Substitutions in an antibody Fv designed against a Chromatiaceae ferredoxin

The target was a ferredoxin (modular protein) from Chromatiaceae, possibly a single domain of it: MISKVEVIDVACIGCGTCWVACPQAFKEHDIGDDLKALPTGGLGDQHIMRAAAEGCPTLAISLLDEAGLLLFPSEEARAALRASSDW

The starting Fv, with heavy (H:) and light (L:) chains each numbered sequentially: VH: QVQLKQSGPGLVQPGGSLSITCTVSGFDFKKAQFHWVRQSPGKGLEWLGVIFPRGATNYNTPFTSRLSINKDNSKSQVFFKMNSLQSNDTAIYYCARYAFSVSDDTFYWGQGTLVTVSA VL: DIQMTQSPVILSVSPGERVSFSCRASQSVVFLIHWYQQRTNGSPRLLIKYASELESGIPSRFSGSGSGTDFTLSINSVESEDIADYYCQQFLFLPETFGAGTKLELK

The two are predicted to dock like this:
């Protein structure tokens, strides 16, 4: 059960797909020279939040359960993506 | 009004390189993301890659070794370069700007650049 | 990569008929798909955004529906100007992917 979403600010590249797909959980945030995603503090549909996190190009979205356990992504997946990308 | 103007058509010899410039007006260039798509008779519409506002790129896997997308915020230009072209790279190449704001969710495409790789 | 499968390859209809185009994604893309029209010798023209939202300037006879993996573009009364190829595109996952298209022709 996803009970919290987080966005890793330095990893977010502002692609926009998460806040378009799930505006109940993600919002756009204008930081002057760029756009970033932020949590709204609310939740959307469970599978839509999961799809938005899975579609994030930099895996910047963390999905957490009620106990704060990371449900998505695996740390191995994040490490692999950072090693193969140049942002 | 937003306009994406692409540099004109190219004739490329096999093994040669392709460079296309997409010049953007009527939009806050540095906050936008720019995508490249090509269309060929053999493979239809094919996404090639993207450059995000802070300069990060993502390329479709078959092109990672020979595609480079760059931009110059001061000139409002996006640069597409592809190396090692062969005859099956003959296509129309498009730049596109995607907007994902709740107040501006429009999509703008350049006019396309016909690239012919001579056999 | 997400495969977008369009069917049928060709639709042959008479003017005034209702027609539907199918697009199926190999996994859920929520509602993050677009539909394009392309006439002979023309550039792709955006018809439908986000599965169901009609683009400005597109006739109301066009509509889109679906979510998840199954999507439909419909024309409720086909006109001769609708002769074209039609494509769907998903943009939730990179690389973005397009269907192979469905050709609409008149009998």
């Amino acid at each position: 059960m996803i009970s919290k979403v987080e966005v890793i600010d330095v990893a977010c590249i502002g692609c926009g797909t998460c806040w378009v797909a799930c505006p109940q959980a993600f919002k756009e945030h204008d930081i002057g020279d760029d756009l970033k995603a932020l949590p709204t503090g609310g939740l959307g549909d469970q599978h839509i939040m999961r799809a938005a996190a899975e579609g994030c190009p930099t895996l910047a979205i963390s999905l957490l359960d009620e106990a704060g356990l990371l449900l998505f992504p695996s740390e191995e997946a994040r490490a692999a993506l950072r090693a193969s990308s140049d942002w | 009004q937003v306009q994406l103007k692409q540099s004109g058509p190219g004739l490329v010899q096999p093994g040669g390189s392709l460079s296309i410039t997409c010049t953007v007006s009527g939009f806050d260039f540095k906050k936008a993301q720019f995508h490249w798509v090509r269309q060929s008779p053999g493979k239809g519409l094919e996404w090639l890659g993207v450059i995000f506002p802070r300069g990060a790129t993502n390329y479709n896997t078959p092109f990672t070794s020979r595609l480079s997308i760059n931009k110059d915020n001061s000139k409002s230009q996006v640069f597409f370069k592809m190396n090692s072209l062969q005859s099956n790279d003959t296509a129309i190449y498009y730049c596109a700007r995607y907007a994902f704001s709740v107040s501006d969710d429009t999509f703008y495409w350049g006019q396309g650049t016909l690239v012919t790789v001579s056999a | 990569d997400i495969q977008m499968t369009q069917s049928p390859v060709i639709l042959s209809v008479s003017p005034g008929e209702r027609v539907s185009f199918s697009c199926r994604a190999s996994q859920s893309v929520v509602f993050l798909i677009h539909w394009y029209q392309q006439r002979t010798n023309g550039s792709p023209r955006l018809l439908i955004k986000y599965a169901s939202e009609l683009e400005s300037g597109i006739p109301s006879r066009f509509s889109g529906s679906g979510s998840g993996t199954d999507f439909t573009l419909s024309i409720n009364s086909v006109e001769s100007e609708d002769i074209a190829d039609y494509y769907c595109q998903q943009f939730l996952f990179l690389p973005e992917t397009f269907g192979a298209g469905t050709k609409l022709e008149l009998k």

All structures and binding outcomes here were predicted by computation, and none was measured.

In terms of binding the target, L:p.Tyr50Leu was predicted to leave the binder about on par with the running best, which was the starting design. In CDR-L2, leucine rested against the target's helical Val20 as tyrosine had, suggesting that this contact needed no aromatic ring. Tyrosine stayed.

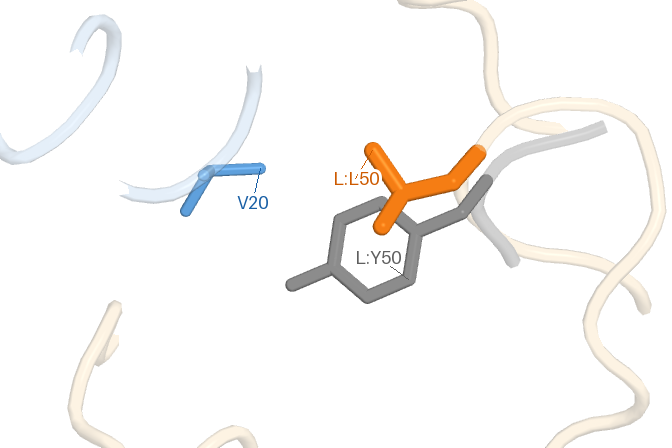
L:p.Tyr50Leu beside target Val20, with the old side chain gray, the new one orange and target residues blue. Here and below, any dashes link polar atoms that lie close in one sampled model; the text follows the consensus of the predictions, so the two can differ.

When the binder carried H:p.Phe100Trp, its predicted affinity fell. In CDR-H3, phenylalanine had lain against target Gly16 and Val20, with a backbone hydrogen bond to Trp19. Tryptophan kept that bond and the Gly16 contact but leaned on Trp19 instead of Val20, while H:Gln33 gained packing with target Cys15. The larger ring may have fitted this spot less well.

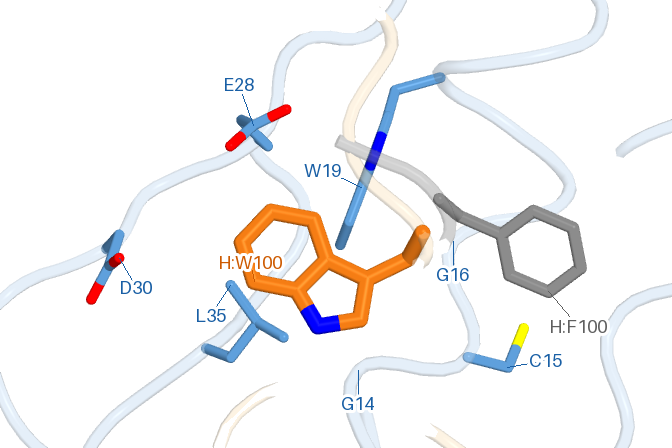
H:p.Phe100Trp among target residues including Gly16 and Trp19.

The L:p.Phe31Asn form of the binder was predicted to grip the target more tightly. Phenylalanine in CDR-L1 had covered target Val20 and Ala21, whereas asparagine only grazed Val20. Lost contact does not explain a gain, though the bulky ring may have crowded its neighbours against the helix. This mutant became the running best.

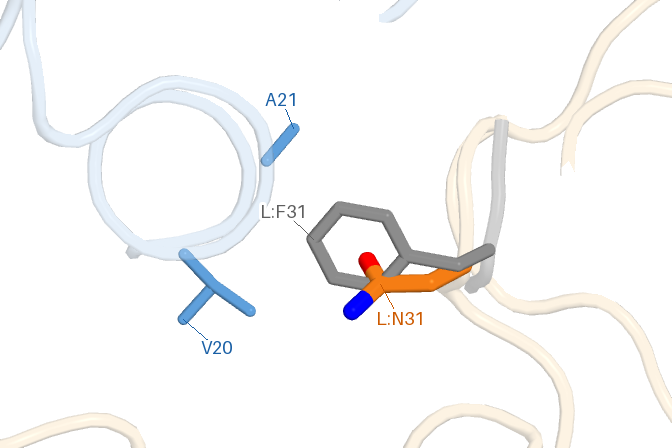
L:p.Phe31Asn beside target Val20 and Ala21.

Once the binder acquired H:p.Asp28Gly, H:p.Arg54Lys and H:p.Ala99Ser, the modelled complex was more stable. Positions 28 and 99 made no lasting target contact before or after. In CDR-H2, arginine had formed a salt bridge with target Asp34 and a hydrogen bond to the Cys12 backbone, but sat near the like charge of Lys36. Lysine bridged to Asp33 instead and still lay against Asp34, while H:Val102 lost its packing with target Glu28. Relief of charge repulsion may have helped, but no substitution was tested alone. All three entered the running best.

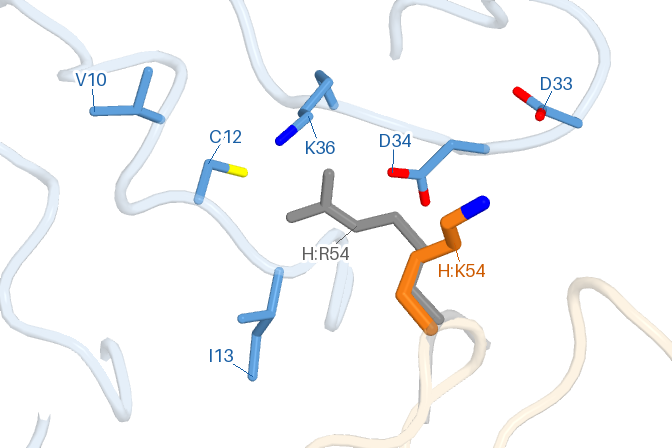
H:p.Arg54Lys near target Cys12, Asp33, Asp34 and Lys36.

Under H:p.Phe52Trp, predicted binding was essentially unaffected. Tryptophan retained this CDR-H2 position's contacts with target Ile13 and Cys15 and also reached Pro57. These nonpolar loop residues apparently accommodated a larger ring without rewarding it, and phenylalanine stayed.

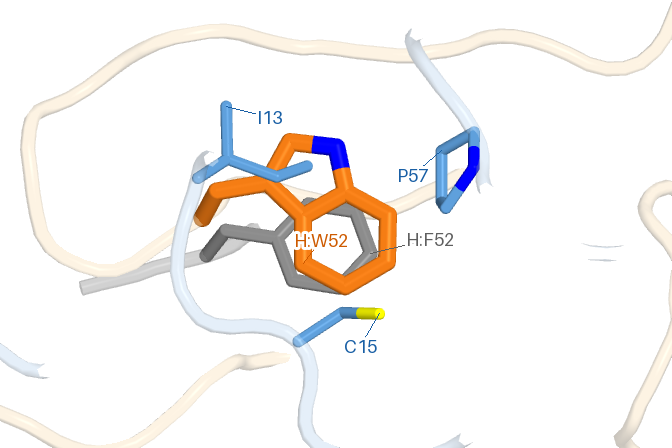
H:p.Phe52Trp with target Ile13, Cys15 and Pro57.

Together, H:p.Phe100Lys, L:p.Gln27Gly and L:p.Tyr50Phe made the binder far inferior to the running best in predicted binding. Lysine kept the contacts of H:Phe100 and added a hydrogen bond to target Thr17. Glycine gave up a faint touch on target Glu54, and L:Phe50 still met Val20. Elsewhere, H:Ala56 settled against target Ile13, but L:Leu32 lost Thr17 and Val20. Placing a charge against a largely nonpolar patch was a plausible cost, although it was not isolated.

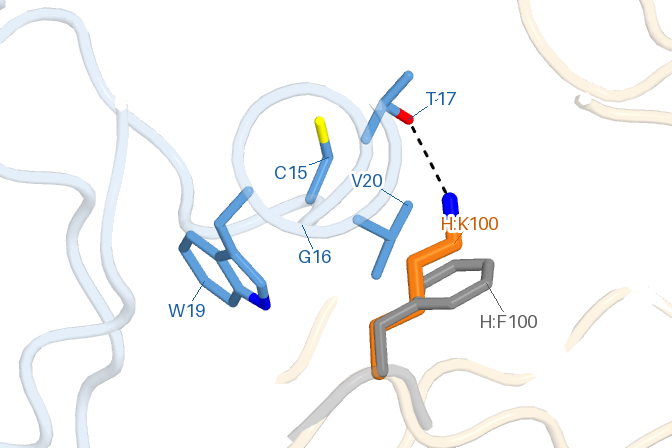
H:p.Phe100Lys with target Gly16, Thr17, Trp19 and Val20.

With H:p.Val102Ile in the binder, its expected affinity held about steady. This CDR-H3 residue bonded to target Glu28 through its own backbone, which isoleucine could do just as valine had. The running best was unchanged.

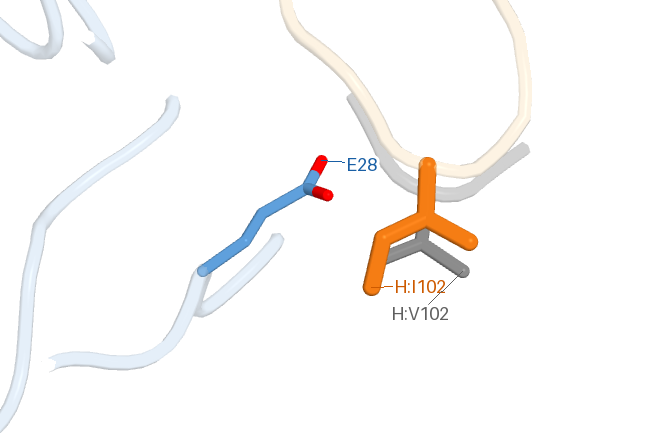
H:p.Val102Ile beside target Glu28.

The mutant combining H:p.Pro53Ile, H:p.Phe100Trp and L:p.Asn31Pro was modelled as gripping the target less tightly. Isoleucine exchanged proline's faint contacts with target Ile13 and Asp34 for packing against Leu35, and L:Pro31 lost the light touch on Val20. Tryptophan this time kept the contacts of H:Phe100 and added target Cys15, so the contacts offered little explanation. It had been unfavorable alone and may have contributed again.

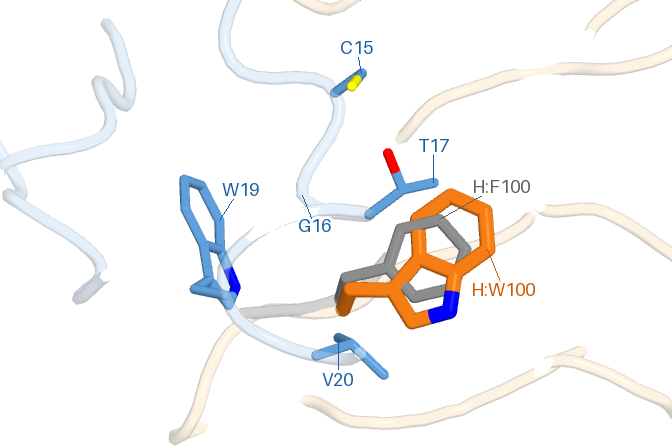
H:p.Phe100Trp with target Cys15, Gly16, Trp19 and Val20.

After the binder acquired L:p.Leu32Gln, the predicted complex was far less stable. Leucine in CDR-L1 had nestled against Thr17, Val20 and Ala21 on a target helix. Glutamine held only Ala21, although H:Val102 regained packing with target Glu28. A polar amide was probably a poor replacement for a branched hydrocarbon on this mostly hydrophobic surface.

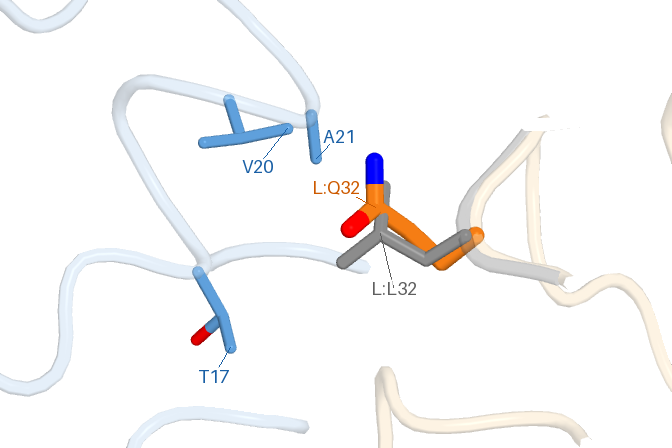
L:p.Leu32Gln facing target Thr17, Val20 and Ala21.

Under H:p.Phe100Ala, predicted binding was worse. Alanine preserved the Gly16 contact and the backbone bond to target Trp19 but could not reach Val20, and L:Leu32 lost target Thr17. With both a smaller and a larger residue faring worse, phenylalanine seemed well sized for this site.

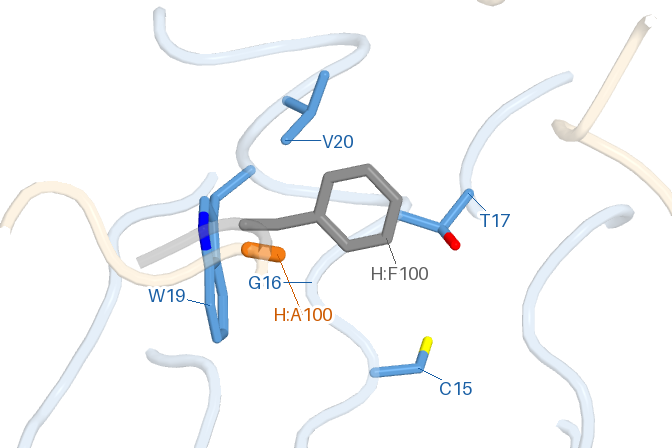
H:p.Phe100Ala with target Gly16, Thr17, Trp19 and Val20.

For binding the target, L:p.Leu32Phe was expected to make the binder inferior to the running best. The ring still met target Thr17, Val20 and Ala21, but L:Leu92 lost its contact with Ala51. Hydrophobicity alone therefore seemed insufficient, and the extra bulk may have disturbed the neighbouring loop.

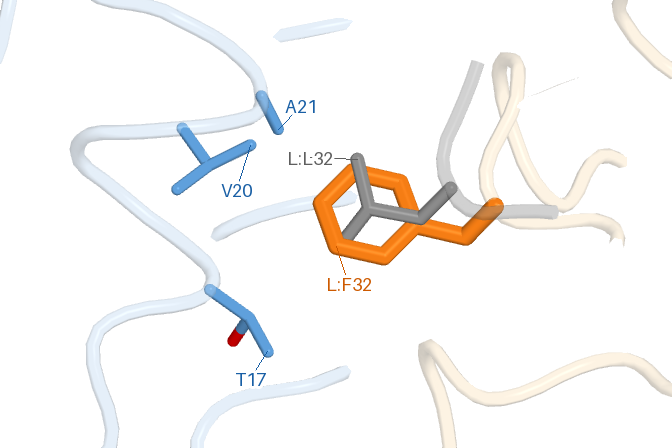
L:p.Leu32Phe facing target Thr17, Val20 and Ala21.

When the binder carried L:p.Leu92Trp, its computed affinity dropped. Leucine in CDR-L3 had sat against target Ala51 and Gly55. Tryptophan left Gly55 and spread across Thr17, Ala21, Ala51 and Ala52, while L:Phe93 gained Ala51 but lost Glu54. Wedging a large ring between the target's helices may have shifted the loop out of a better fit.

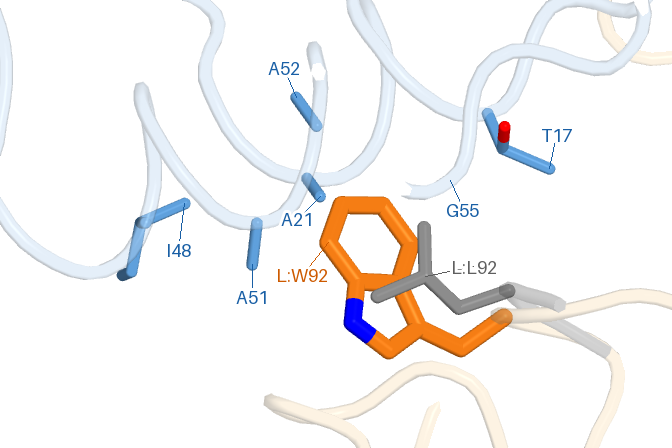
L:p.Leu92Trp with target Thr17, Ala21, Ala51, Ala52 and Gly55.

The form bearing H:p.Phe52Ile, H:p.Ser101Gly and H:p.Val102Ile was predicted to hold the target far less tightly. H:Ile52 kept target Ile13 but traded Cys15 for Trp87. Positions 101 and 102 both lost their hydrogen bonds to target Glu28, and H:Phe100 lost its bond to Trp19. New packing of H:Asn58 with Trp87 and H:Phe100 with Cys15 did not compensate. Since H:p.Val102Ile had been neutral alone, suspicion fell on the other two substitutions or on the combination. Glycine, lacking serine's hydroxyl and adding flexibility, may have loosened CDR-H3.

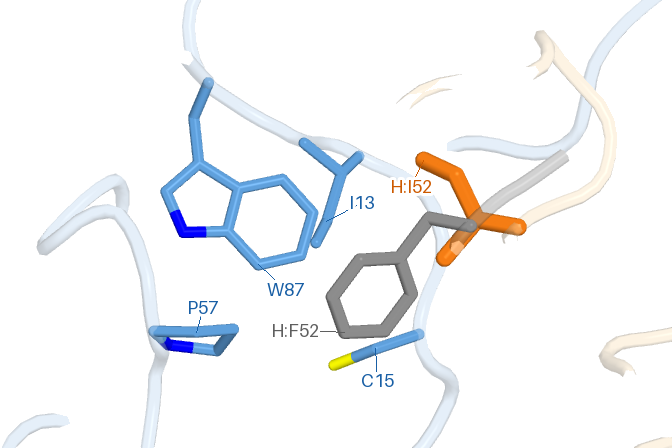
H:p.Phe52Ile with target Ile13, Cys15, Pro57 and Trp87.

With H:p.Val102Lys, the modelled complex was about as stable as before. The backbone bond to target Glu28 persisted, and lysine formed no salt bridge despite the nearby acid. As with isoleucine, the main chain appeared to do the work, and valine stayed.

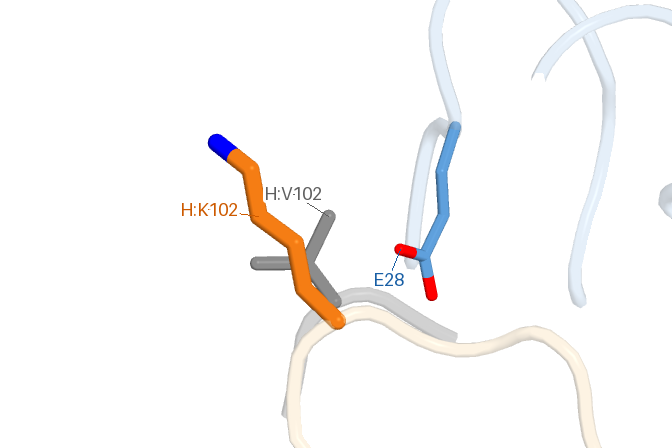
H:p.Val102Lys beside target Glu28.

Under H:p.Pro53Leu, H:p.Ala56Gln and L:p.Phe93Tyr, predicted binding hardly changed. Where proline had only brushed the target, leucine lay against Gly14, Asp34 and Leu35, and glutamine firmed up alanine's slight contact with Ile13. Tyrosine kept the ring against target Glu54 and Gly55 and added a hydrogen bond to Glu54. The added contacts brought no net gain, perhaps because they displaced favorable interactions with water, and none of the substitutions was kept.

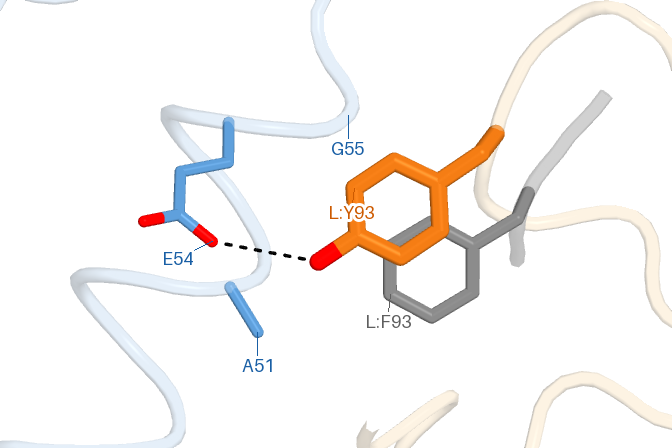
L:p.Phe93Tyr with target Ala51, Glu54 and Gly55.

In predicted binding, H:p.Phe52Pro, L:p.Leu32Ile and L:p.Leu92Phe together left the binder far inferior to the running best. The original residues had covered target Ile13 and Cys15, the Thr17 to Ala21 helix face, and Ala51 and Gly55, respectively. The mutant could not be placed reliably on the target, so its contacts were unknown. Reshaping these hydrophobic anchors at once may have been too disruptive, but no single substitution could be blamed.

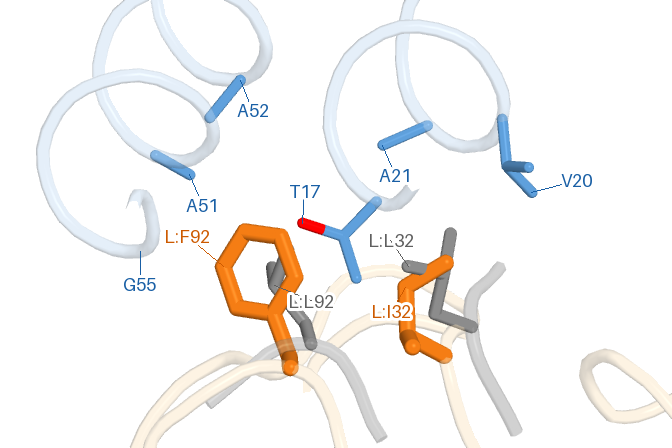
L:p.Leu92Phe and L:p.Leu32Ile with target Thr17, Val20, Ala21, Ala51 and Gly55.

When the binder carried H:p.Phe52Trp, H:p.Ala56Gln and L:p.Glu96Trp, its expected affinity stayed about level. H:Trp52 again added target Pro57 to Ile13 and Cys15, glutamine reached Ile13 and Trp87, and H:Val102 regained packing with Glu28. Light-chain position 96 made no lasting target contact with either residue. Extra bulk around CDR-H2 again seemed merely tolerated, and the running best stood.

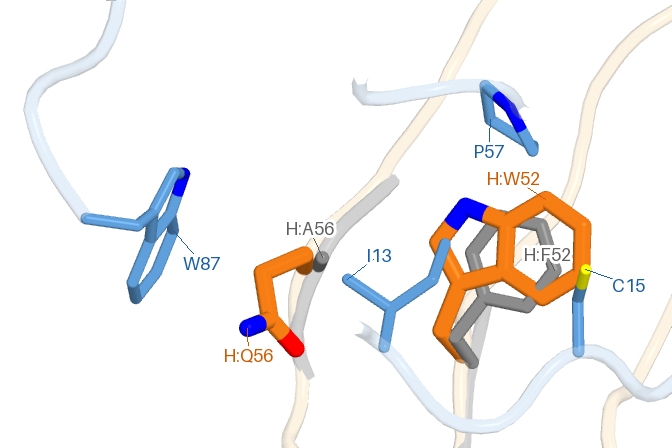
H:p.Phe52Trp and H:p.Ala56Gln with target Ile13, Cys15, Pro57 and Trp87.

The H:p.Pro53Ser form was predicted to grip the target about as tightly as the running best. Serine replaced proline's glancing contacts with a hydrogen bond to target Asp34, and H:Phe100 picked up Thr17. A bond to an acid that water could also satisfy may have been worth little, and proline stayed.

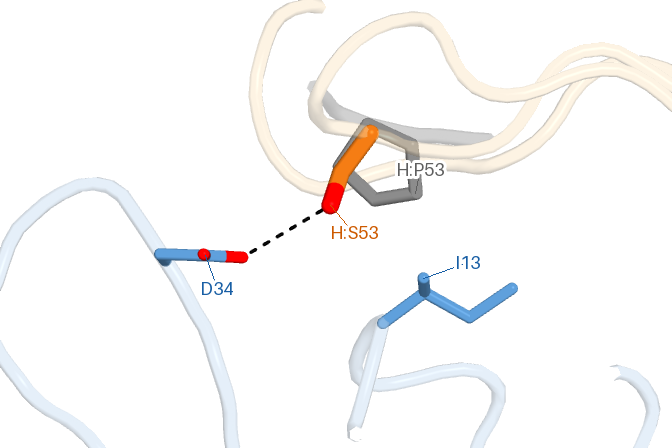
H:p.Pro53Ser with target Ile13 and Asp34.

The best design overall carried L:p.Phe31Asn, H:p.Asp28Gly, H:p.Arg54Lys and H:p.Ala99Ser. It was predicted to bind far better than the starting design, with a confidently modelled interface.

Its sequence was: VH: QVQLKQSGPGLVQPGGSLSITCTVSGFGFKKAQFHWVRQSPGKGLEWLGVIFPKGATNYNTPFTSRLSINKDNSKSQVFFKMNSLQSNDTAIYYCARYSFSVSDDTFYWGQGTLVTVSA VL: DIQMTQSPVILSVSPGERVSFSCRASQSVVNLIHWYQQRTNGSPRLLIKYASELESGIPSRFSGSGSGTDFTLSINSVESEDIADYYCQQFLFLPETFGAGTKLELK

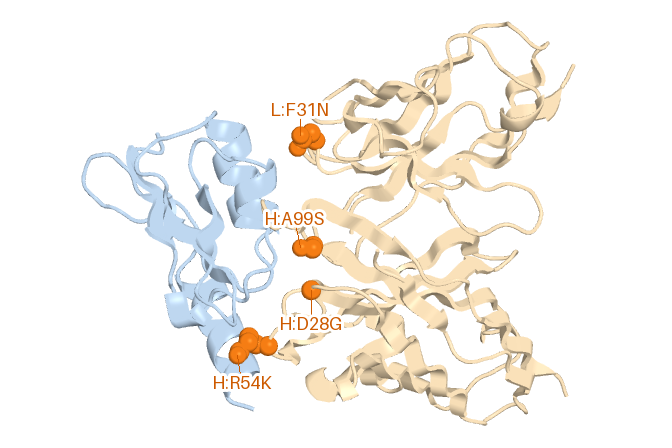
The whole final complex, with the target pale blue, the binder pale orange and side chains that differ from the start as orange spheres.

The predictions favored well-fitted hydrophobic side chains over the target's Gly16 to Ala21 stretch and the Ile48 to Gly55 helix. Leucine at L:32, phenylalanine at H:100 and leucine at L:92 each outperformed every single substitution tried there. An aromatic ring at H:52, either phenylalanine or tryptophan, suited target Ile13 and Cys15. L:Val30, L:Tyr50, L:Phe93 and L:Leu94 completed the packing against target Ile48, Val20, Glu54 and Gly55, and Pro57, respectively, while L:31 did better with asparagine than with phenylalanine.

On the target's acidic side, the favored design paired H:Lys31 with Asp30 and H:Lys54 with Asp33, avoiding a close approach to target Lys36. Hydrogen bonds ran from H:Gln33 to the target Cys15 backbone, from the H:Phe100 backbone to Trp19, and from H:Ser101 and the H:Val102 backbone to Glu28. H:Lys31 and H:Gln33 were never varied, so their importance rested on contacts alone.

The models tolerated the single substitutions tried at H:53, H:102 and L:50, but none improved predicted binding. They argued against a polar residue at L:32, extra bulk at L:32, L:92 or H:100, and trimming H:100 to alanine. Less directly, they disfavored a charge at H:100 and changes that cost CDR-H3 its hydrogen bonds. Across this surface, the predictions favored a close fit over simply adding contacts.